The target was a bis(5'-adenosyl)-triphosphatase from flowering plants (Mesangiospermae).

Target sequence: MDTVAGSKYRFGPHEIDERQVFRTSPLSFAIVNIRHTRPGHVLVCPKRLVKRFADLSPDETSDLWIMAKEIGARVEQYHRASSLTFTIQDGPHSGQTVPHVHVHIVPRRKEDFENNDNNKGMMNAKNETLDLDIERKDRTMEEMAQEAKEYRALFS

Starting minibinder sequence: SVDREKIKKQLGNYILELRLMSDPDSKFVDEVEEAARKAVKELRGNPDPKKILEILLKELDKIYEKHKENLGDIQKEIFNLMKKAIEDEIAN

In silico complex, binder last:
């Protein structure tokens, strides 16, 4: 059998390969991001294809945010961050382009390494900044699968 | 005069923030990044770097007008800060 069955998970119109998924609950799932942004930028989605936040059931709302809370704490610690951003782009005038409720989780840290002291110790700057002289590539499925594997281990 | 390394870093930081506040399939951020990359490349050794930045501002305005109905207030604010940084560099 060399054809792949349809994915169990969708993110709006996009099929999600199970290798991107690192956590599930009864009503939600979490995926690594295809874009290189900041370390630990992940997405938490309800399993049901619900476009707008107000259309979630109470159970879906609770399940989603409990998962986001749990994941946020772990990715913050794993990436040695000191803060988190949680956002939902809900509706076209809030920047929603994927028609599926999702919570962005972004670990954040102070960029004081460049300004305070040991600037050479901040050689991970390309993981926290975008260098416009270096070609940017989306992550491969192999890279996403490896990251998802690392995050699954945080819940073992 | 234009400081290429300074403006390159500022543009990269703003574009990264736009991506953090956008869905992964955002065409707006893709187009902004592409315009910025072109401008940064053309600044290398250019005898008229302010003209390059003026062209970038015009392209950014076109990109903004194309997408603005689908932008949130935070995306608009970051975009405006990015334009301000370019304008300040031209004025320097």
């Amino acid at each position: 059998m060399d054809t792949v069955a349809g994915s169990k998970y969708r993110f709006g119109p996009h099929e999600i390969d199970e290798r991107q998924v690192f956590r599930t609950s009864p009503l939600s799932f979490a995926i690594v991001n295809i874009r290189h942004t900041r370390p630990g930028h992940v997405l938490v989605c309800p399993k049901r294809l619900v476009k707008r936040f107000a259309d979630l059931s109470p159970d879906e709302t609770s399940d989603l945010w409990i998962m986001a809370k749990e994941i946020g704490a772990r990715v913050e610690q794993y990436h040695r961050a000191s803060s988190l951003t949680f956002t939902i782009q809900d509706g076209p005038h809030s920047g929603q382009t994927v028609p599926h409720v999702h919570v962005h989780i972004v670990p954040r840290r102070k960029e004081d390494f460049e300004n305070n002291d040991n600037n050479k110790g901040m050689m991970n700057a390309k993981n926290e900044t975008l260098d416009l002289d270096i070609e940017r590539k989306d992550r491969t499925m192999e890279e996403m699968a490896q990251e998802a594997k690392e995050y699954r281990a945080l819940f073992s | 005069s234009v400081d290429r390394e300074k403006i390159k870093k500022q543009l990269g930081n703003y574009i990264l923030e736009l991506r953090l506040m956008s869905d992964p399939d955002s065409k707006f951020v893709d187009e902004v990044e592409e315009a910025a990359r072109k401008a940064v490349k053309e600044l290398r050794g250019n005898p008229d770097p302010k003209k390059i930045l003026e062209i970038l501002l015009k392209e950014l305005d076109k990109i903004y007008e194309k997408h603005k109905e689908n932008l949130g207030d935070i995306q608009k604010e970051i975009f405006n800060l990015m334009k301000k940084a370019i304008e300040d560099e031209i004025a320097n």

All structures and changes in binding described here were computed, not measured.

## Candidate 1: Q10E

With Q10E in the sequence, predicted affinity was essentially unchanged. Neither glutamine nor glutamate at this position in the binder's first helix made lasting contact with the target, so the new charge had no evident partner. The starting design remained the incumbent.

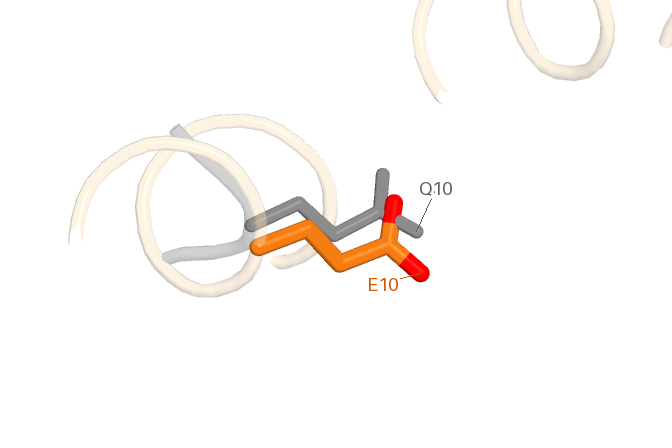
Q10E, with the old side chain gray and the new one orange; target residues, blue in these close-ups, are too distant to appear. The close-ups each come from a single predicted structure, whose polar contacts are dashed; the discussion ignores those that don't recur across predictions.

## Candidate 2: E17W/S22L

Following E17W/S22L, the target was predicted to be bound far worse than by the incumbent. In helix 1, Glu17 had formed salt bridges with the target's Arg38 and Arg108, while Ser22, in the following loop, had grazed the target's Gln89 and His104. The candidate could not be placed reliably on the target and was dropped. Lost charge pairing was a plausible cause, but so was crowding by either larger side chain.

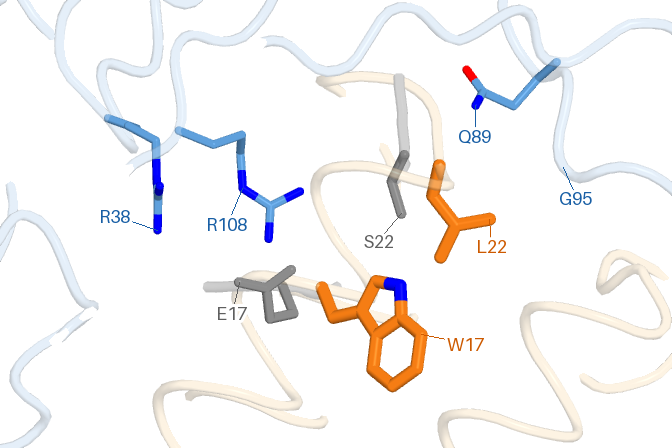
E17W/S22L with target residues Arg38, Gln89, Gly95 and Arg108.

## Candidate 3: L16S/N70L

Between the incumbent and the L16S/N70L variant, the better predicted binder was the incumbent. Leu16 had rested against the target's Thr37, whereas the small, polar serine only brushed Thr37 and Leu130. The binder's Leu20 also lost its packing with Thr37. In helix 3, position 70 made only glancing contact before and after, so reduced nonpolar contact at 16 seemed the likelier explanation.

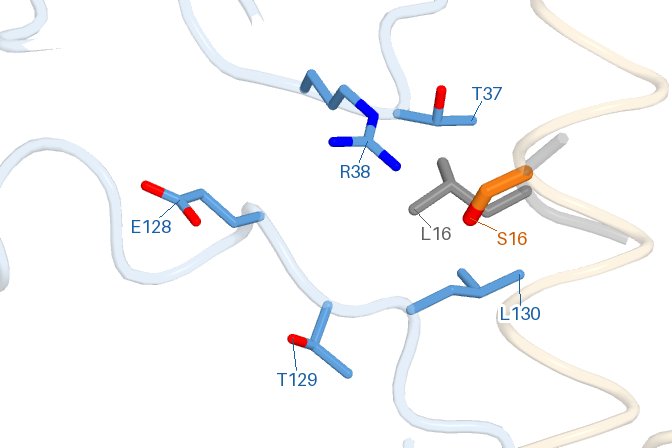
L16S with target residues Thr37, Arg38, Thr129 and Leu130.

## Candidate 4: R4M/L16E

Here R4M/L16E lowered predicted binding and was not kept. Glu16 gained a salt bridge to the target's Arg38 but gave up leucine's packing against Thr37. Near the start of helix 1, Met4 could not reproduce arginine's salt bridge to the target's Asp133, and the binder's Lys8 lost its pairing with the target's Asp131. The new ion pair apparently did not repay these losses.

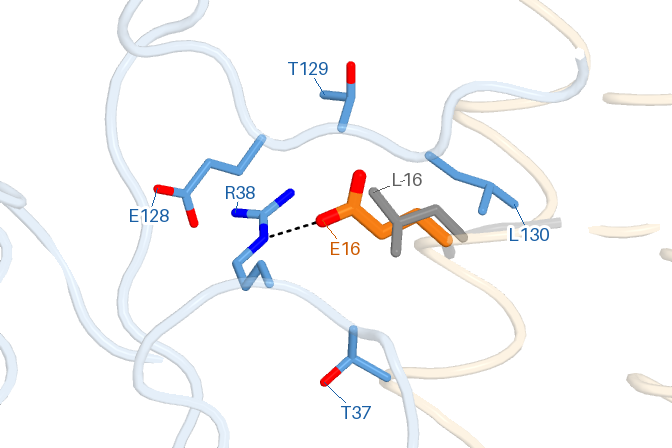
L16E with target residues Thr37, Arg38, Thr129 and Leu130.

## Candidate 5: L20A/M21H

Once L20A/M21H was introduced at the end of helix 1, predicted affinity was higher. Leu20 had pressed against the target's Thr37, Arg38, His41 and Val106, which alanine touched only lightly. His21 kept the backbone hydrogen bond to the target's Gln89 but lost methionine's contact with Thr87, while the binder's Leu16 gained packing against the target's Leu130. Less bulk may have let the helix settle better, though neither substitution was tested alone. This candidate became the incumbent.

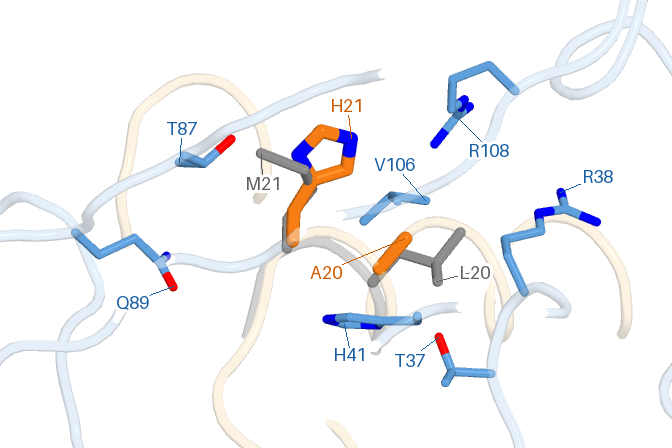
L20A/M21H with target residues Thr37, Arg38, His41, Thr87, Gln89 and Val106.

## Candidate 6: E5P

After E5P, the target was expected to be bound about as well as by the incumbent. Glu5 had lain near the like charge of the target's Asp133, and proline made no persistent contact. Any repulsion was probably weak, and proline is often tolerated near the start of a helix. The incumbent stayed.

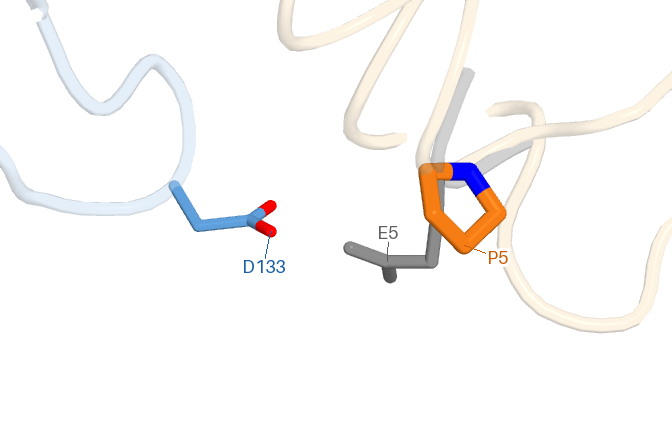
E5P with target residue Asp133.

## Candidate 7: D23M

Of the incumbent and the D23M variant, the incumbent was by far the better predicted binder. From the loop after helix 1, Asp23 had hydrogen-bonded to the backbone of the target's Thr97 and Val98, and also to the side chains of Thr97, His102 and His104. Methionine lay against much the same surface without those bonds. The binder's neighboring Pro24 and Asp25 also lost their hydrogen bonds to the target's Arg35 and Thr97, respectively. The compact carboxylate thus appeared to anchor the whole loop in a way that nonpolar contact could not.

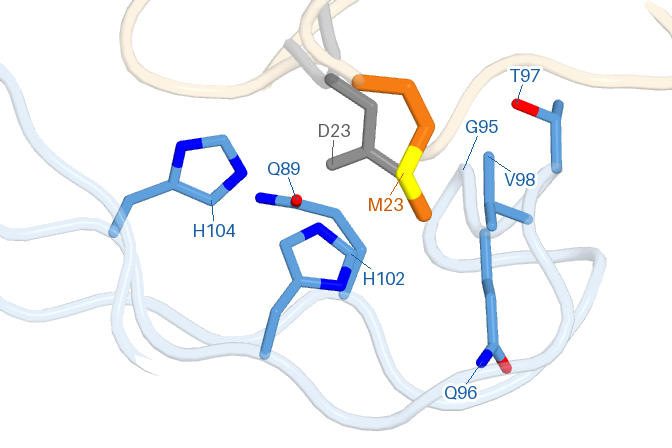
D23M with target residues Thr97, Val98, His102 and His104.

## Candidate 8: R19Y/A36L

The pair R19Y/A36L kept predicted binding about steady and was not adopted. In helix 1, tyrosine removed a positive charge from beside the target's Arg35 and lay against both Arg35 and Thr37. In helix 2, Leu36 reached the target's Leu132 more fully than alanine had, but the binder's Ile15 lost its contact with that residue. One hydrophobic contact may simply have replaced another.

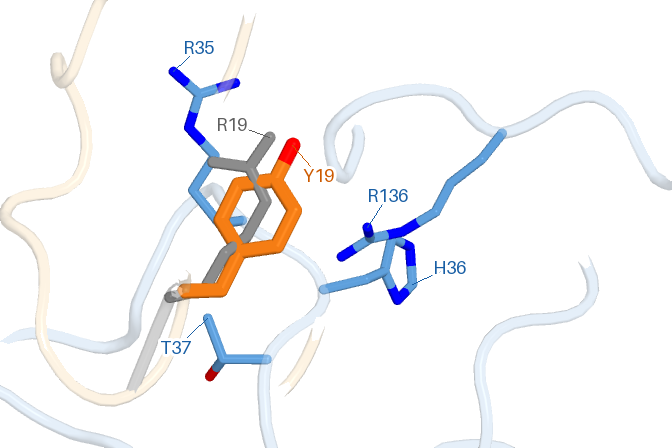
R19Y with target residues Arg35, His36, Thr37 and Arg136.

## Candidate 9: R44N/E69P

With R44N/E69P in place, predicted affinity stayed about the same, and the incumbent was retained. Asn44, in the loop after helix 2, gave up arginine's salt bridge to the target's Asp133, suggesting that this pairing was dispensable. In helix 3, Pro69 preserved the hydrogen bond to the target's His93, which used the binder's backbone and did not need the glutamate side chain.

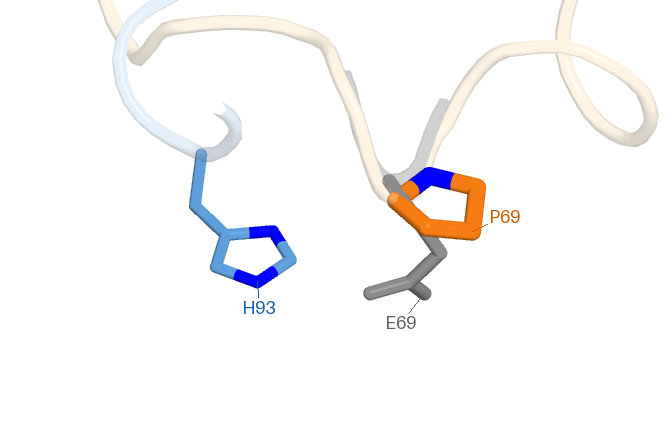
E69P with target residue His93.

## Candidate 10: R19Q/D23H

Following R19Q/D23H, the target was predicted to be bound much more weakly than by the incumbent, which stayed. Gln19 exchanged a like-charge approach to the target's Arg35 for a hydrogen bond, a seemingly benign change. His23 lay against the target's Phe11 and Val98 but made none of aspartate's hydrogen bonds. Given the result with methionine, position 23 was the probable cause: even a polar ring did not stand in for the carboxylate.

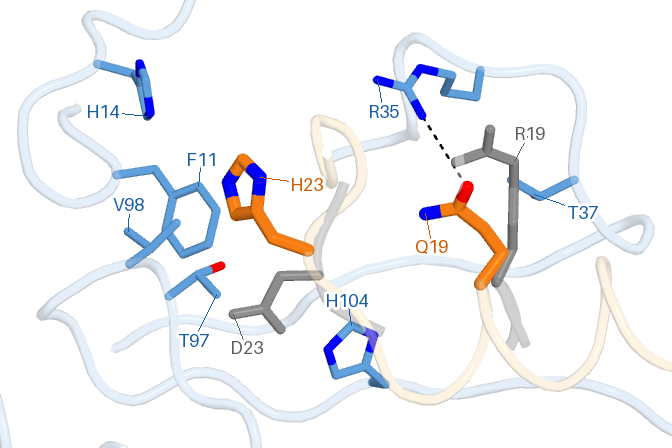
R19Q/D23H with target residues Phe11, Arg35, Thr97, Val98 and His104.

## Candidate 11: D25E/N70E

When the D25E/N70E variant was compared with the incumbent, the incumbent was the better predicted binder. In the loop, Asp25 had nestled against the target's Thr97 and hydrogen-bonded to it, whereas the longer glutamate only skimmed His14, Ile34 and Arg35. Glu70 loosened asparagine's contact with the target's Pro92, and the binder's Asp23 lost its bond to the target's His104. Position 25 kept its charge, so reach may have mattered, although Glu70 could also have contributed.

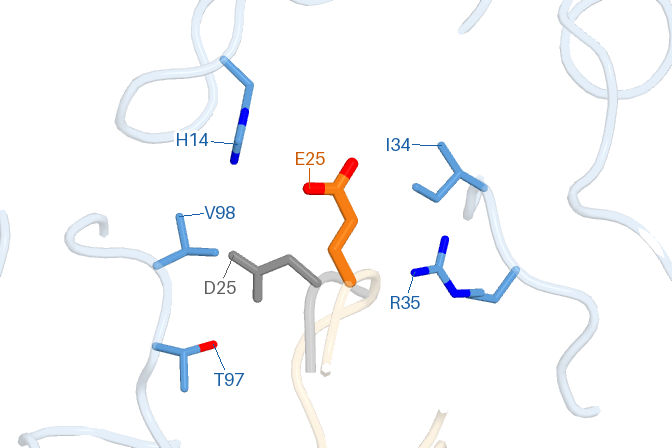
D25E with target residues His14, Ile34, Arg35 and Thr97.

## Candidate 12: I15F/E89Q

Here I15F/E89Q raised predicted binding and gave a new incumbent. In helix 1, Ile15 had touched the target's Leu130 and Leu132, while phenylalanine lay against Leu130 alone. The binder's position 89, in helix 4, had no lasting target contact in either form. The binder's Arg4 and Glu5 both ceased to engage the target's Asp133, and its Arg37 came near the target's Arg136. The aromatic ring may have suited the leucine surface, but the contacts did not clearly explain the gain.

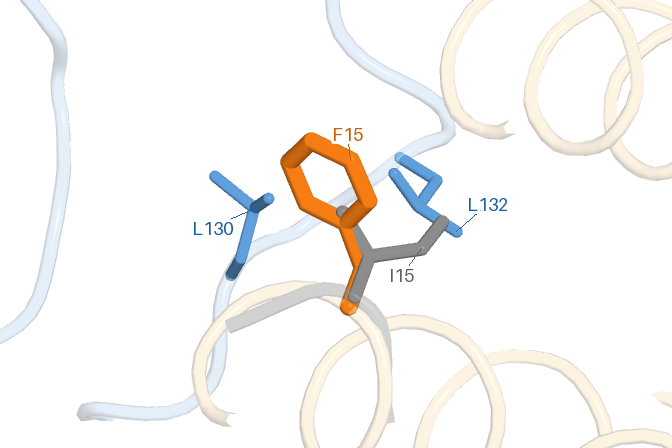
I15F with target residues Leu130 and Leu132.

## Candidate 13: I74E

Once I74E was added, predicted affinity was higher, and the substitution was carried forward. Neither isoleucine nor glutamate at this helix 4 position made persistent contact with the target. The like-charge approach between the binder's Arg37 and the target's Arg136 disappeared, but the contacts did not show how position 74 could have caused this. The benefit was presumably indirect.

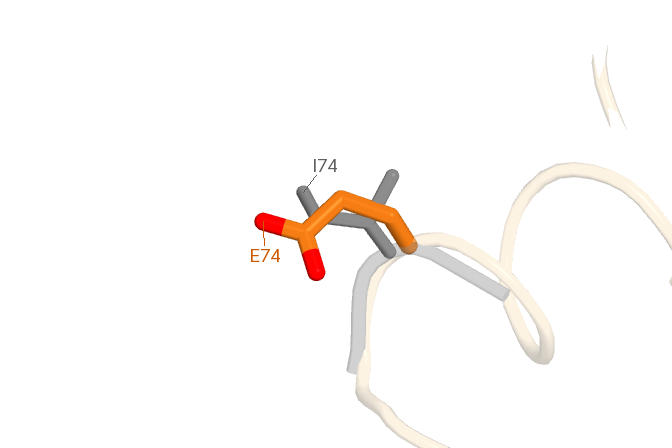
I74E, with no target residue near enough to be drawn.

## Candidate 14: D88K

After D88K, the target was expected to be bound about as well as by the incumbent, which was retained. Neither side chain at this helix 4 position engaged the target consistently, which probably explained why reversing the charge mattered so little.

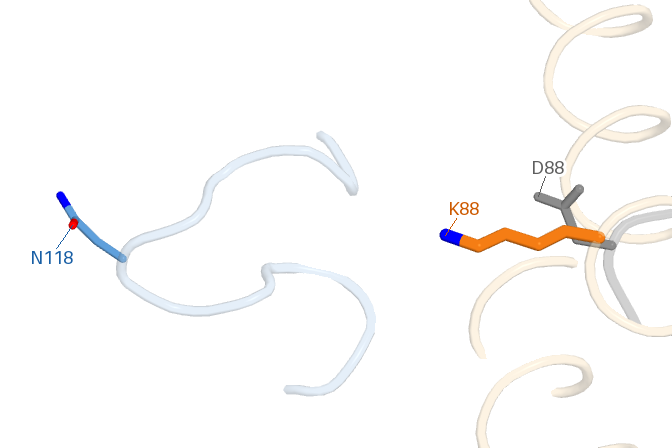
D88K with target residue Asn118.

## Candidate 15: D25Q/N70Y

Of the incumbent and the D25Q/N70Y variant, the better predicted binder was the incumbent. Gln25 lay against the target's Phe11, His14 and Val98 but lacked aspartate's hydrogen bonds to His14 and Thr97. Tyr70 rested on the target's Pro92 and His93, while the main-chain hydrogen bond from position 70 to the target's Gly95 was lost. Added packing apparently did not compensate for the lost bonds, though the two substitutions could not be separated.

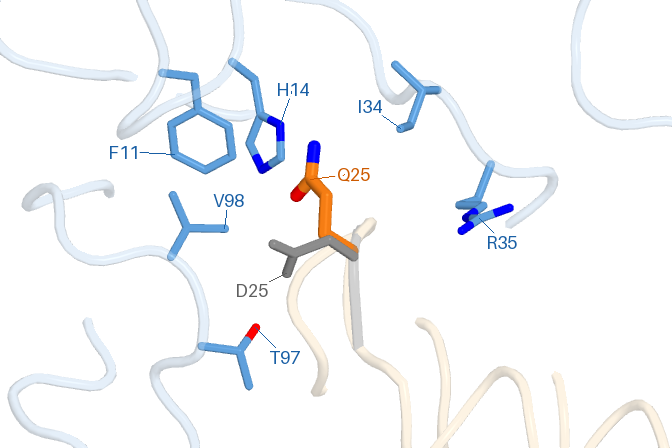
D25Q with target residues Phe11, His14, Thr97 and Val98.

## The final design

The best design was candidate 13, which combined I15F/L20A/M21H/I74E/E89Q. It was predicted to bind far better than the starting design, and its interface was modelled with confidence.

Final sequence: SVDREKIKKQLGNYFLELRAHSDPDSKFVDEVEEAARKAVKELRGNPDPKKILEILLKELDKIYEKHKENLGDEQKEIFNLMKKAIEDQIAN

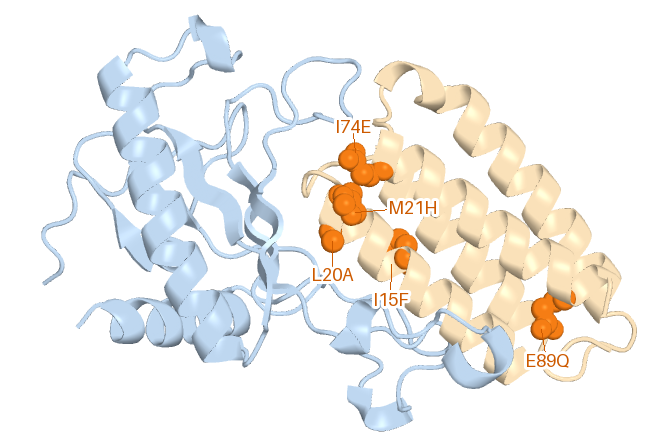
The final complex, with the target pale blue, the binder pale orange and the side chains that differ from the start as orange spheres.

## What the predictions favored

The clearest preference was for aspartate at binder position 23, hydrogen-bonded to the target's His102, His104 and the backbone of Thr97 and Val98. Methionine there, alone, and histidine, in a pair, brought large predicted losses. The binder's Asp25 and Asn70 also seemed worth keeping, as did its Glu17 opposite the target's Arg38 and Arg108, although all were changed only in pairs.

Along helix 1, the predictions favored nonpolar side chains at 15 and 16, with phenylalanine against the target's Leu130 and leucine against Thr37 and Leu130. Candidates with serine or glutamate at 16 fared worse. The combination of Ala20 and His21 was preferred despite making less direct contact, and Glu74 helped from outside the interface.

The binder's Lys8, Asp30 and Arg37 also engaged the target in the final model but were never varied, while positions 5, 10, 44, 69 and 88 tolerated the substitutions tried. Above all, the predictions argued against giving up the short, hydrogen-bonding side chains of the binder's loop for longer or bulkier ones.